# Editing a minibinder against protein-glutamate methylesterase

The target was a bacterial protein-glutamate methylesterase.

Target sequence: MFNGNIVVIGVSTGGPITLKTLFSTLPRLEAAVIVVLHIQPGMDERVALSLAKVSVMPVNLAKDGEYLRTGHVYLAPGGCHLALEGNRRIMLVSGPRVNYVQPSADVTMKSLQRSRSNVFVGIVLTGMGNDGAEGIRHIKSIGGITIAQDRETSSVYGMPRSAIATGAVDYVLPDVKMGKLIERLVNGE

Starting binder sequence: MTREELFDFVITHPGVDFSEFAEEYGLLLSIEEEQERVADRMYRKAKRDPDVAERLNSFEEFREVVEEVAREIRRNGGGSSASARRRRRR

The predicted pose of the binder on its target:
Amino acid sequence: MFNGNIVVIGVSTGGPITLKTLFSTLPRLEAAVIVVLHIQPGMDERVALSLAKVSVMPVNLAKDGEYLRTGHVYLAPGGCHLALEGNRRIMLVSGPRVNYVQPSADVTMKSLQRSRSNVFVGIVLTGMGNDGAEGIRHIKSIGGITIAQDRETSSVYGMPRSAIATGAVDYVLPDVKMGKLIERLVNGE
Amino acid sequence: MTREELFDFVITHPGVDFSEFAEEYGLLLSIEEEQERVADRMYRKAKRDPDVAERLNSFEEFREVVEEVAREIRRNGGGSSASARRRRRR
């Protein structure tokens, strides 16, 4: 069952530790969660298993053609891009690197289409480079809520800084405070 | 940077394809200089970012972690492409 709410997280250098901090505090969300971590392909299963150990929500590598489920976390596999068809079906897409990375948060975020009744949240966490900045702008443009990690808790303050520079970020927060905001936004409290 | 933080940095470092390194590492098992050359290339790319450069402890620690990651990637069957991953899921 899928309620149409989607959280997309873009993250790179320093990401696995930051993600463990975030997911260790999150309750079950009334949304599907997609994590786009810039990851070596041979290491993506290790990270998915590590997150699954601390998360109350199931965490799995995304599969091509899979339909999103509320309260589930999908890690984009290394070596390809993840896009959404109709805001509900996962497509794993071959192609060139985007922003010098694969998977790219921009590809996933920009694949979302405006929806009148659904909550979309775009989040950019620690990392080198600027991936996620255009995706954040897109999420904002379709009525979503946008969050970036603050400088103090970012292992590498590149991606959050680039996202903030777009002018499209609604909230800048330390990683330890994001869980409560995300819950409030998607669970309605 | 702690050892765990450095490990996470290496596996998330953009622009380096460890599948090529893992294959080369296996062919060059006794050639430490080639392993050091690959690790040096990665280290220099990491130092271009001022925020990262301040947190690197030493090249020797960095090299050890790169070698550990390369060995794990090789044990996992090497890196994969989008095509290979799609085939494995069918």
């Amino acid at each position: 069952m899928f309620n149409g709410n989607i959280v997309v997280i873009g993250v790179s250098t320093g990401g696995p530790i930051t993600l463990k901090t975030l997911f260790s505090t999150l309750p079950r969300l009334e949304a599907a969660v997609i994590v786009v971590l810039h990851i070596q392909p041979g290491m993506d299963e290790r990270v998915a298993l590590s997150l699954a150990k601390v998360s109350v929500m199931p965490v799995n590598l995304a599969k091509d053609g899979e339909y999103l489920r509320t309260g589930h976390v999908y890690l984009a596999p290394g070596g390809c891009h993840l896009a959404l068809e109709g805001n509900r079906r996962i497509m794993l897409v071959s192609g060139p690197r985007v922003n010098y990375v694969q998977p790219s948060a921009d590809v996933t975020m920009k694949s979302l289409q405006r929806s009148r009744s659904n909550v979309f949240v775009g989040i950019v966490l620690t990392g080198m480079g600027n991936d996620g900045a255009e995706g954040i702008r897109h999420i904002k443009s379709i009525g979503g809520i946008t969050i970036a990690q603050d400088r103090e808790t970012s292992s590498v303050y590149g991606m959050p800084r680039s996202a903030i520079a777009t002018g499209a970020v609604d909230y800048v927060l330390p990683d330890v405070k994001m869980g409560k905001l995300i819950e409030r936004l998607v669970n309605g409290e | 940077m702690t050892r765990e933080e450095l490990f996470d940095f290496v596996i998330t470092h953009p622009g380096v394809d460890f599948s090529e390194f893992a294959e080369e590492y296996g062919l060059l098992l006794s050639i430490e200089e080639e392993q050091e050359r690959v690790a040096d290339r990665m280290y220099r790319k990491a130092k271009r970012d001022p925020d990262v450069a301040e947190r690197l402890n030493s090249f020797e620690e960095f090299r050890e972690v790169v070698e550990e990651v390369a060995r794990e990637i090789r044990r996992n069957g090497g890196g994969s492409s989008a095509s290979a991953r799609r085939r494995r899921r069918r």

All structures and binding changes described here were computed, and none was confirmed by measurement.

## Helix 1 and the edges of the interface

The first design carried V10I+R55L. In the starting binder, which served as the initial baseline, Val10 in helix 1 grazed target Gln40, and the loop residue Arg55 hydrogen-bonded to the backbone of target Ser155. After these edits, the predicted affinity was lower, and both were dropped. The model could not place this binder with confidence. A leucine side chain cannot form that hydrogen bond, which may explain the loss, but neither edit was tested alone.

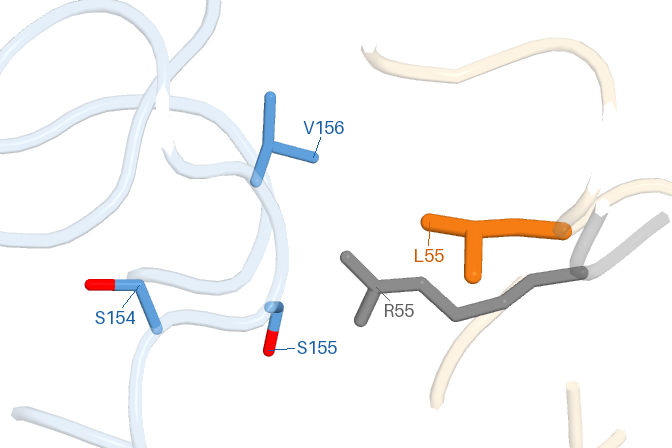
R55L beside target Ser154, Ser155 and Val156, with the old side chain gray, the new one orange and target residues blue. The close-ups each come from a single predicted structure, whose polar contacts are dashed; a bond that most other predictions lack is treated as absent in the text.

G79Q changed a binder loop glycine that lightly touched target Pro41 and Gly42. The edit had essentially no effect on predicted binding, so the baseline stood. Glutamine made the same faint contacts, suggesting that a side chain here found little to engage.

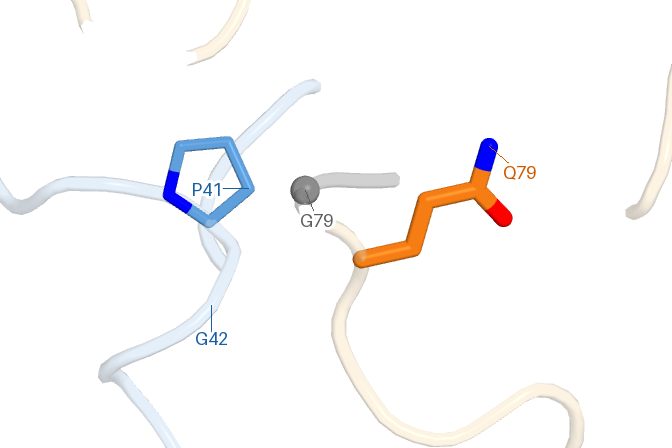
G79Q beside target Pro41 and Gly42.

R55Q+R86H replaced the binder arginine bonded to target Ser155 and another, in helix 5, that brushed target Ser94. Computed scoring placed the pair about level with the baseline, and it was not kept. Binder Gln55 preserved the bond to the Ser155 backbone, while His86 rested against target Cys80. Taken with the leucine design, this hinted that position 55 needed a hydrogen-bond donor more than a positive charge.

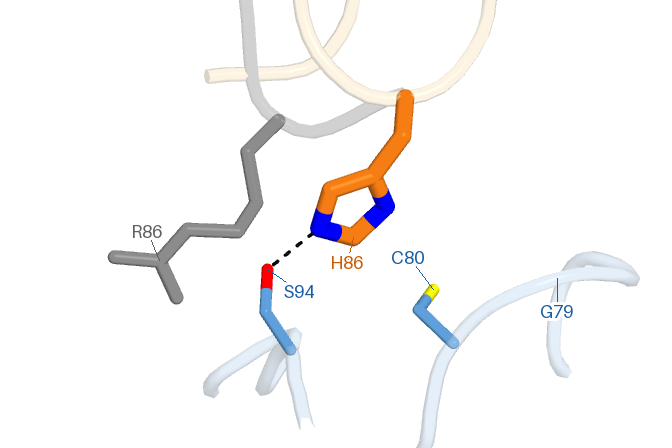
R86H near target Gly79, Cys80 and Ser94, with the old binder laid onto the new pose.

D8L altered a helix 1 aspartate that lay against target Pro16 and Ile17. Afterward, the modelled affinity was lower, and the binder kept Asp8. No reliable pose emerged, so contacts could not explain the loss. Nonpolar neighbors on the target were evidently no guarantee that leucine would suit the position.

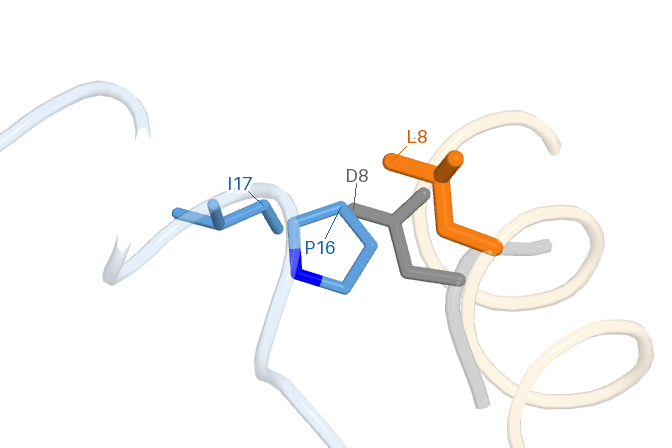
D8L beside target Pro16 and Ile17.

A82P replaced a helix 5 alanine that touched target Cys80. The edit left predicted binding about the same and was set aside. The proline met target Pro77 instead, apparently trading one small contact for another.

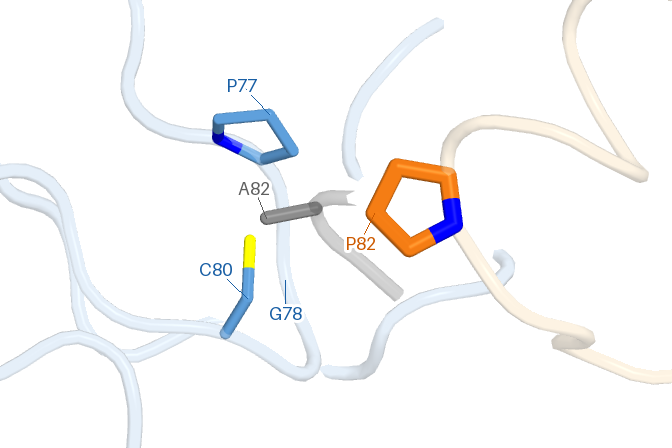
A82P near target Pro77, Gly78 and Cys80, with the old binder laid onto the new pose.

## Around target Gln40, Met128 and Pro16

F18I changed a helix 2 phenylalanine that leaned on target Gln40 and hydrogen-bonded to it through the binder backbone. Computed scoring put this design above the baseline, which it then replaced. Binder Ile18 kept both interactions. Elsewhere, binder Arg55 gained another hydrogen bond to target Ser155, and binder Val69 reached target Met43. The smaller side chain may have let the helices settle more closely onto the target.

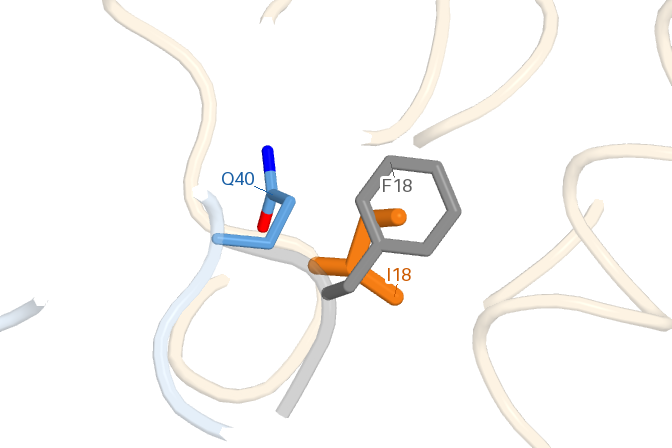
F18I beside target Gln40.

H13F edited the loop after helix 1, where binder His13 now only skimmed target Gln40. With this edit, the predicted affinity was higher, and it was carried forward. Binder Phe13 packed against target Met128 and made a backbone hydrogen bond to target Gln40, while neighboring Thr12 gained hydrogen bonds to target Thr13 and Gly14. A nonpolar ring pairs well with methionine's sulfur-containing side chain, which probably helped seat the loop.

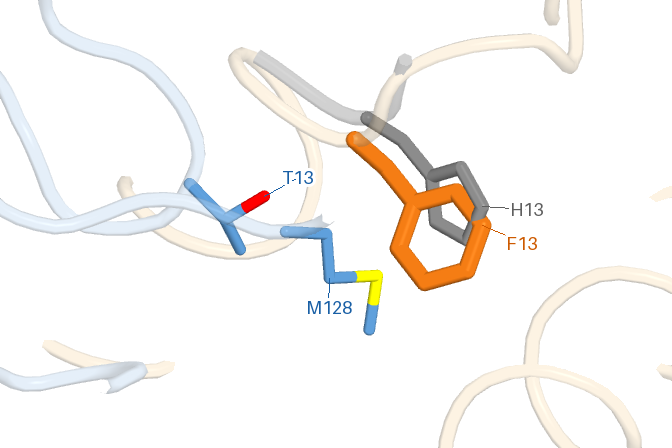
H13F beside target Thr13 and Met128.

T12Q replaced that binder threonine, which, besides its two hydrogen bonds, nestled against target Thr13, Pro16 and Leu37. The edit greatly weakened predicted binding and was discarded. The model found no dependable placement for the binder. Glutamine was plausibly too long for a site so close to the target backbone.

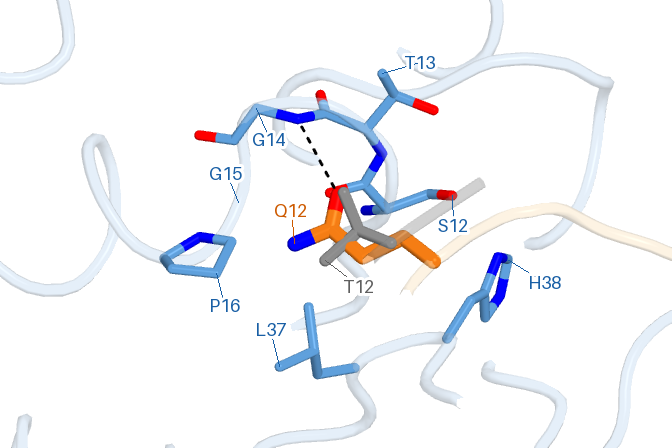
T12Q among target Thr13, Gly14, Pro16 and Leu37.

## The binder's middle loop and helix 1

N57P changed a binder loop asparagine with no lasting target contact. The prediction ranked it above the baseline, and it was adopted. Pro57 made no steady contact either, but nearby binder Asp49 now met target Met128, and binder Asp51 touched target Val156 and hydrogen-bonded to the backbone of target Tyr157. The bond from binder Thr12 to target Thr13 was lost. Proline restricts backbone motion, so it may have held the loop in a shape that fitted the target.

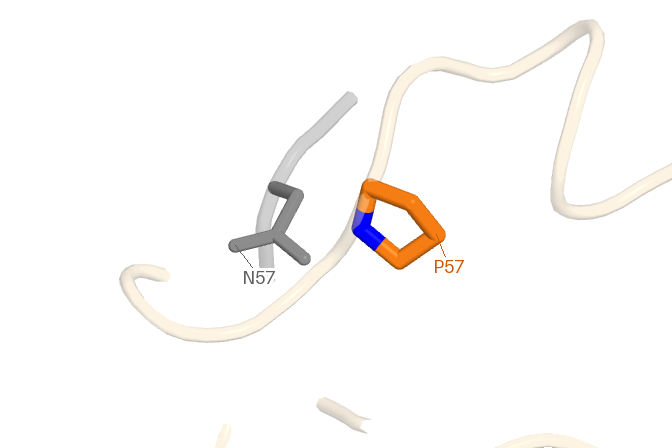
N57P, with no target residue close enough to be drawn.

I11N altered a helix 1 isoleucine that sat against target Ile39 and Met43 and shared a backbone-to-backbone hydrogen bond with target Gln40. After the edit, the expected affinity was far lower, and the baseline stayed. Asparagine kept those contacts and binder Ile73 reached target Gln40, but binder Asp49 and Asp51 lost their hold on the target. Burying a polar amide against two nonpolar side chains was the likely cost: touching the same residues need not mean suiting them.

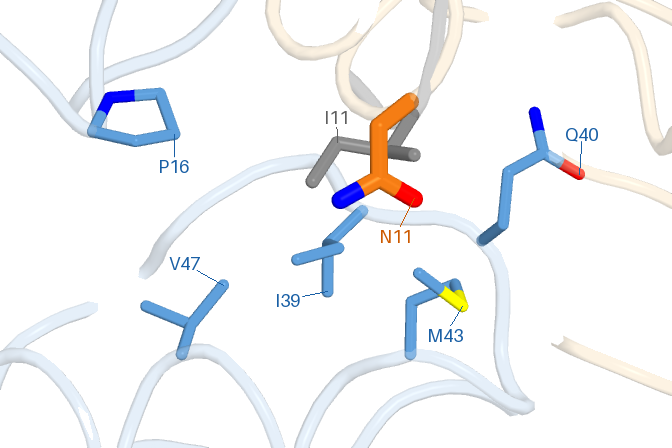
I11N beside target Ile39, Gln40 and Met43.

T12S+E36D changed binder Thr12, seated on target Pro16 and Leu37, and Glu36 in helix 3, which had no stable target partner. The pair made little difference to predicted binding and was not retained. Binder Ser12 kept target Pro16, lost Leu37 and hydrogen-bonded to target Thr13 and Gly14. Binder Ile11 and Val52 also gained contacts with target Pro16 and Val156, respectively. Serine seemed small enough to fit, with the new interactions perhaps offsetting the missing methyl group.

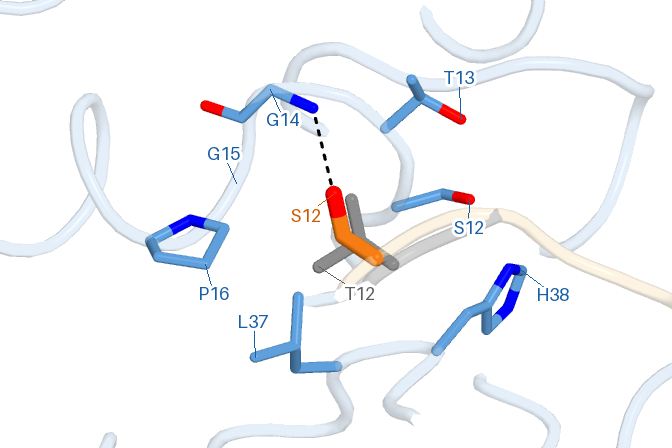
T12S among target Thr13, Gly14, Pro16 and Leu37.

F9L+E34L replaced binder Phe9, which contacted target Thr13 and Met128, and Glu34 in helix 3, which made no consistent contact. Computed scoring placed this design above the baseline, and both edits were carried forward. Binder Leu9 touched only target Thr13, and Leu34 remained without a target partner. Binder Glu4 gained contact with target Ile17, as did binder Ile73 with target Gln40. Better seating of helix 1 or a steadier helix 3 could have been responsible, but the two effects could not be separated.

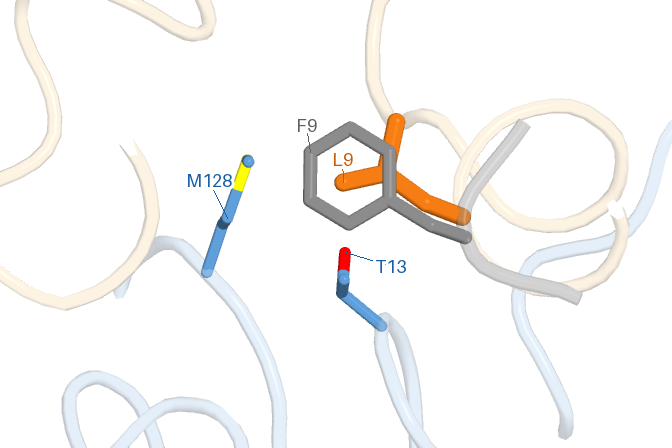
F9L beside target Thr13 and Met128.

## The binder's tail

R86I changed a helix 5 arginine that had no persistent target contact in this baseline. The predicted affinity was about the same afterward, and the edit was left out. Binder Ile86 lay against target Leu92, Val93 and Ser94, and binder Arg87 gained a backbone hydrogen bond to target Asp64. These additions may have counted for little because the tail was mobile and lay outside the main site.

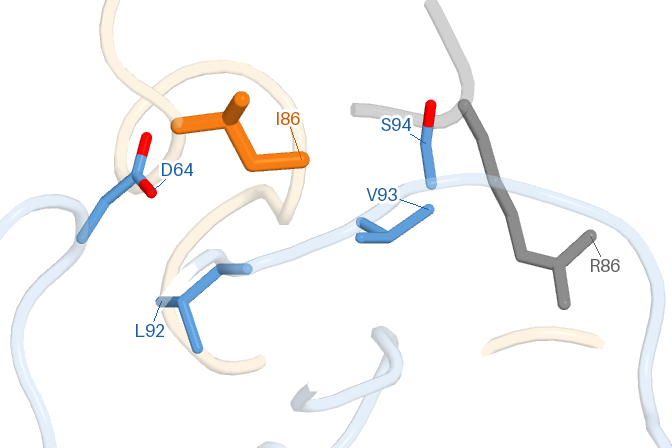
R86I near target Asp64, Leu92, Val93 and Ser94, with the old binder laid onto the new pose.

## Along target Leu37 to Met43

T12L returned to the binder threonine resting on target Pro16 and Leu37. The edit sharply weakened modelled binding, so threonine stayed. Binder Leu12 kept both partners, reached target Ser12 and Ile39, and made a backbone hydrogen bond to that serine, while binder Asp8 lost target Ile17. As with glutamine, excess size was the likely problem, perhaps nudging helix 1 out of place.

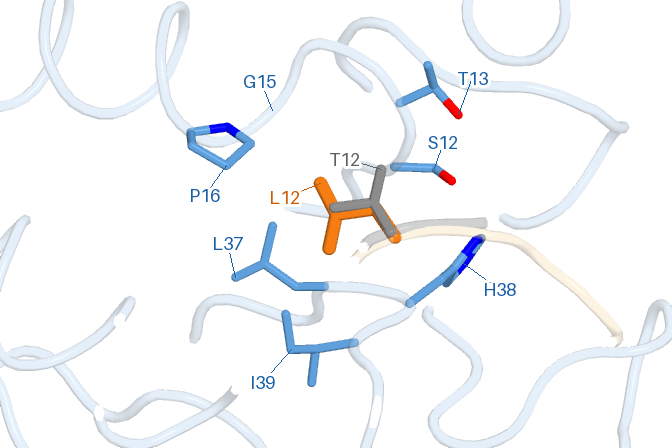
T12L among target Ser12, Pro16, Leu37 and Ile39.

M42N replaced a helix 3 methionine that made only glancing contact with target Gln40. Computed scoring put it far below the baseline, and it was dropped. Binder Asn42 had no steady target contact. Binder Ile11 lost target Ile39, and both the backbone bond from binder Val16 and the contact from binder Ile73 to target Gln40 disappeared. The methionine probably supported the binder's core, positioning the residues that met the target.

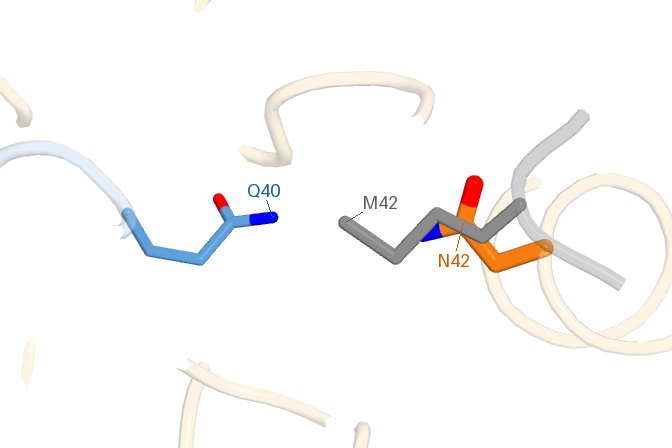
M42N near target Gln40.

I11D revisited the binder isoleucine that lay on target Ile39 and Met43 and bonded to the Gln40 backbone. After this edit, the predicted affinity was far lower, and the baseline was unchanged. Aspartate retained those contacts, but binder Thr12 lost target Leu37. Together with the asparagine result, this suggested that the patch disfavored polar side chains, whether charged or neutral.

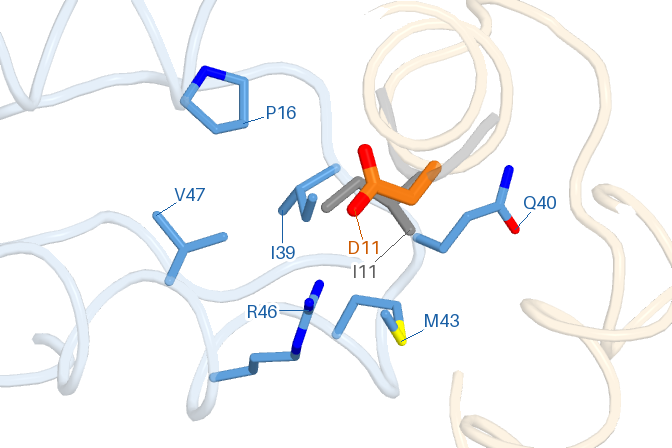
I11D beside target Ile39, Gln40, Met43 and Arg46.

## The whole interface

The best design combined F9L+H13F+F18I+E34L+N57P. It was predicted to bind far better than the starting binder, and its interface was modelled with confidence.

Final binder sequence: MTREELFDLVITFPGVDISEFAEEYGLLLSIEELQERVADRMYRKAKRDPDVAERLPSFEEFREVVEEVAREIRRNGGGSSASARRRRRR

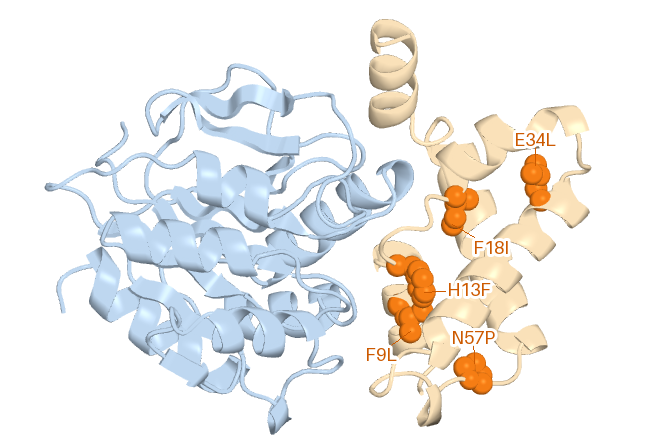
The final complex, with the target pale blue, the binder pale orange and side chains that differ from the start as orange spheres.

The predictions favored a binder anchored by the end of helix 1, with a nonpolar side chain at position 11 against target Ile39 and Met43, and a small one, threonine or serine, at position 12 beside target Pro16. Binder Phe7, Val69 and Ile73 also covered target Met43, and binder Glu72 formed a salt bridge with target Arg46. Target Gln40 was held by backbone hydrogen bonds from binder positions 11, 16 and 18, with isoleucine preferred over phenylalanine at 18.

Around that anchor, the models favored phenylalanine at binder position 13 against target Met128 and, less certainly, a hydrogen-bond donor at 55 for target Ser155. Binder Met42 and Pro57 appeared to help indirectly, while the leucines at 9 and 34 were supported only as a pair. The predictions argued against polar side chains at 11, long ones at 12, leucine at 8 and asparagine at 42, and they gave little reward for new contacts from the binder's tail.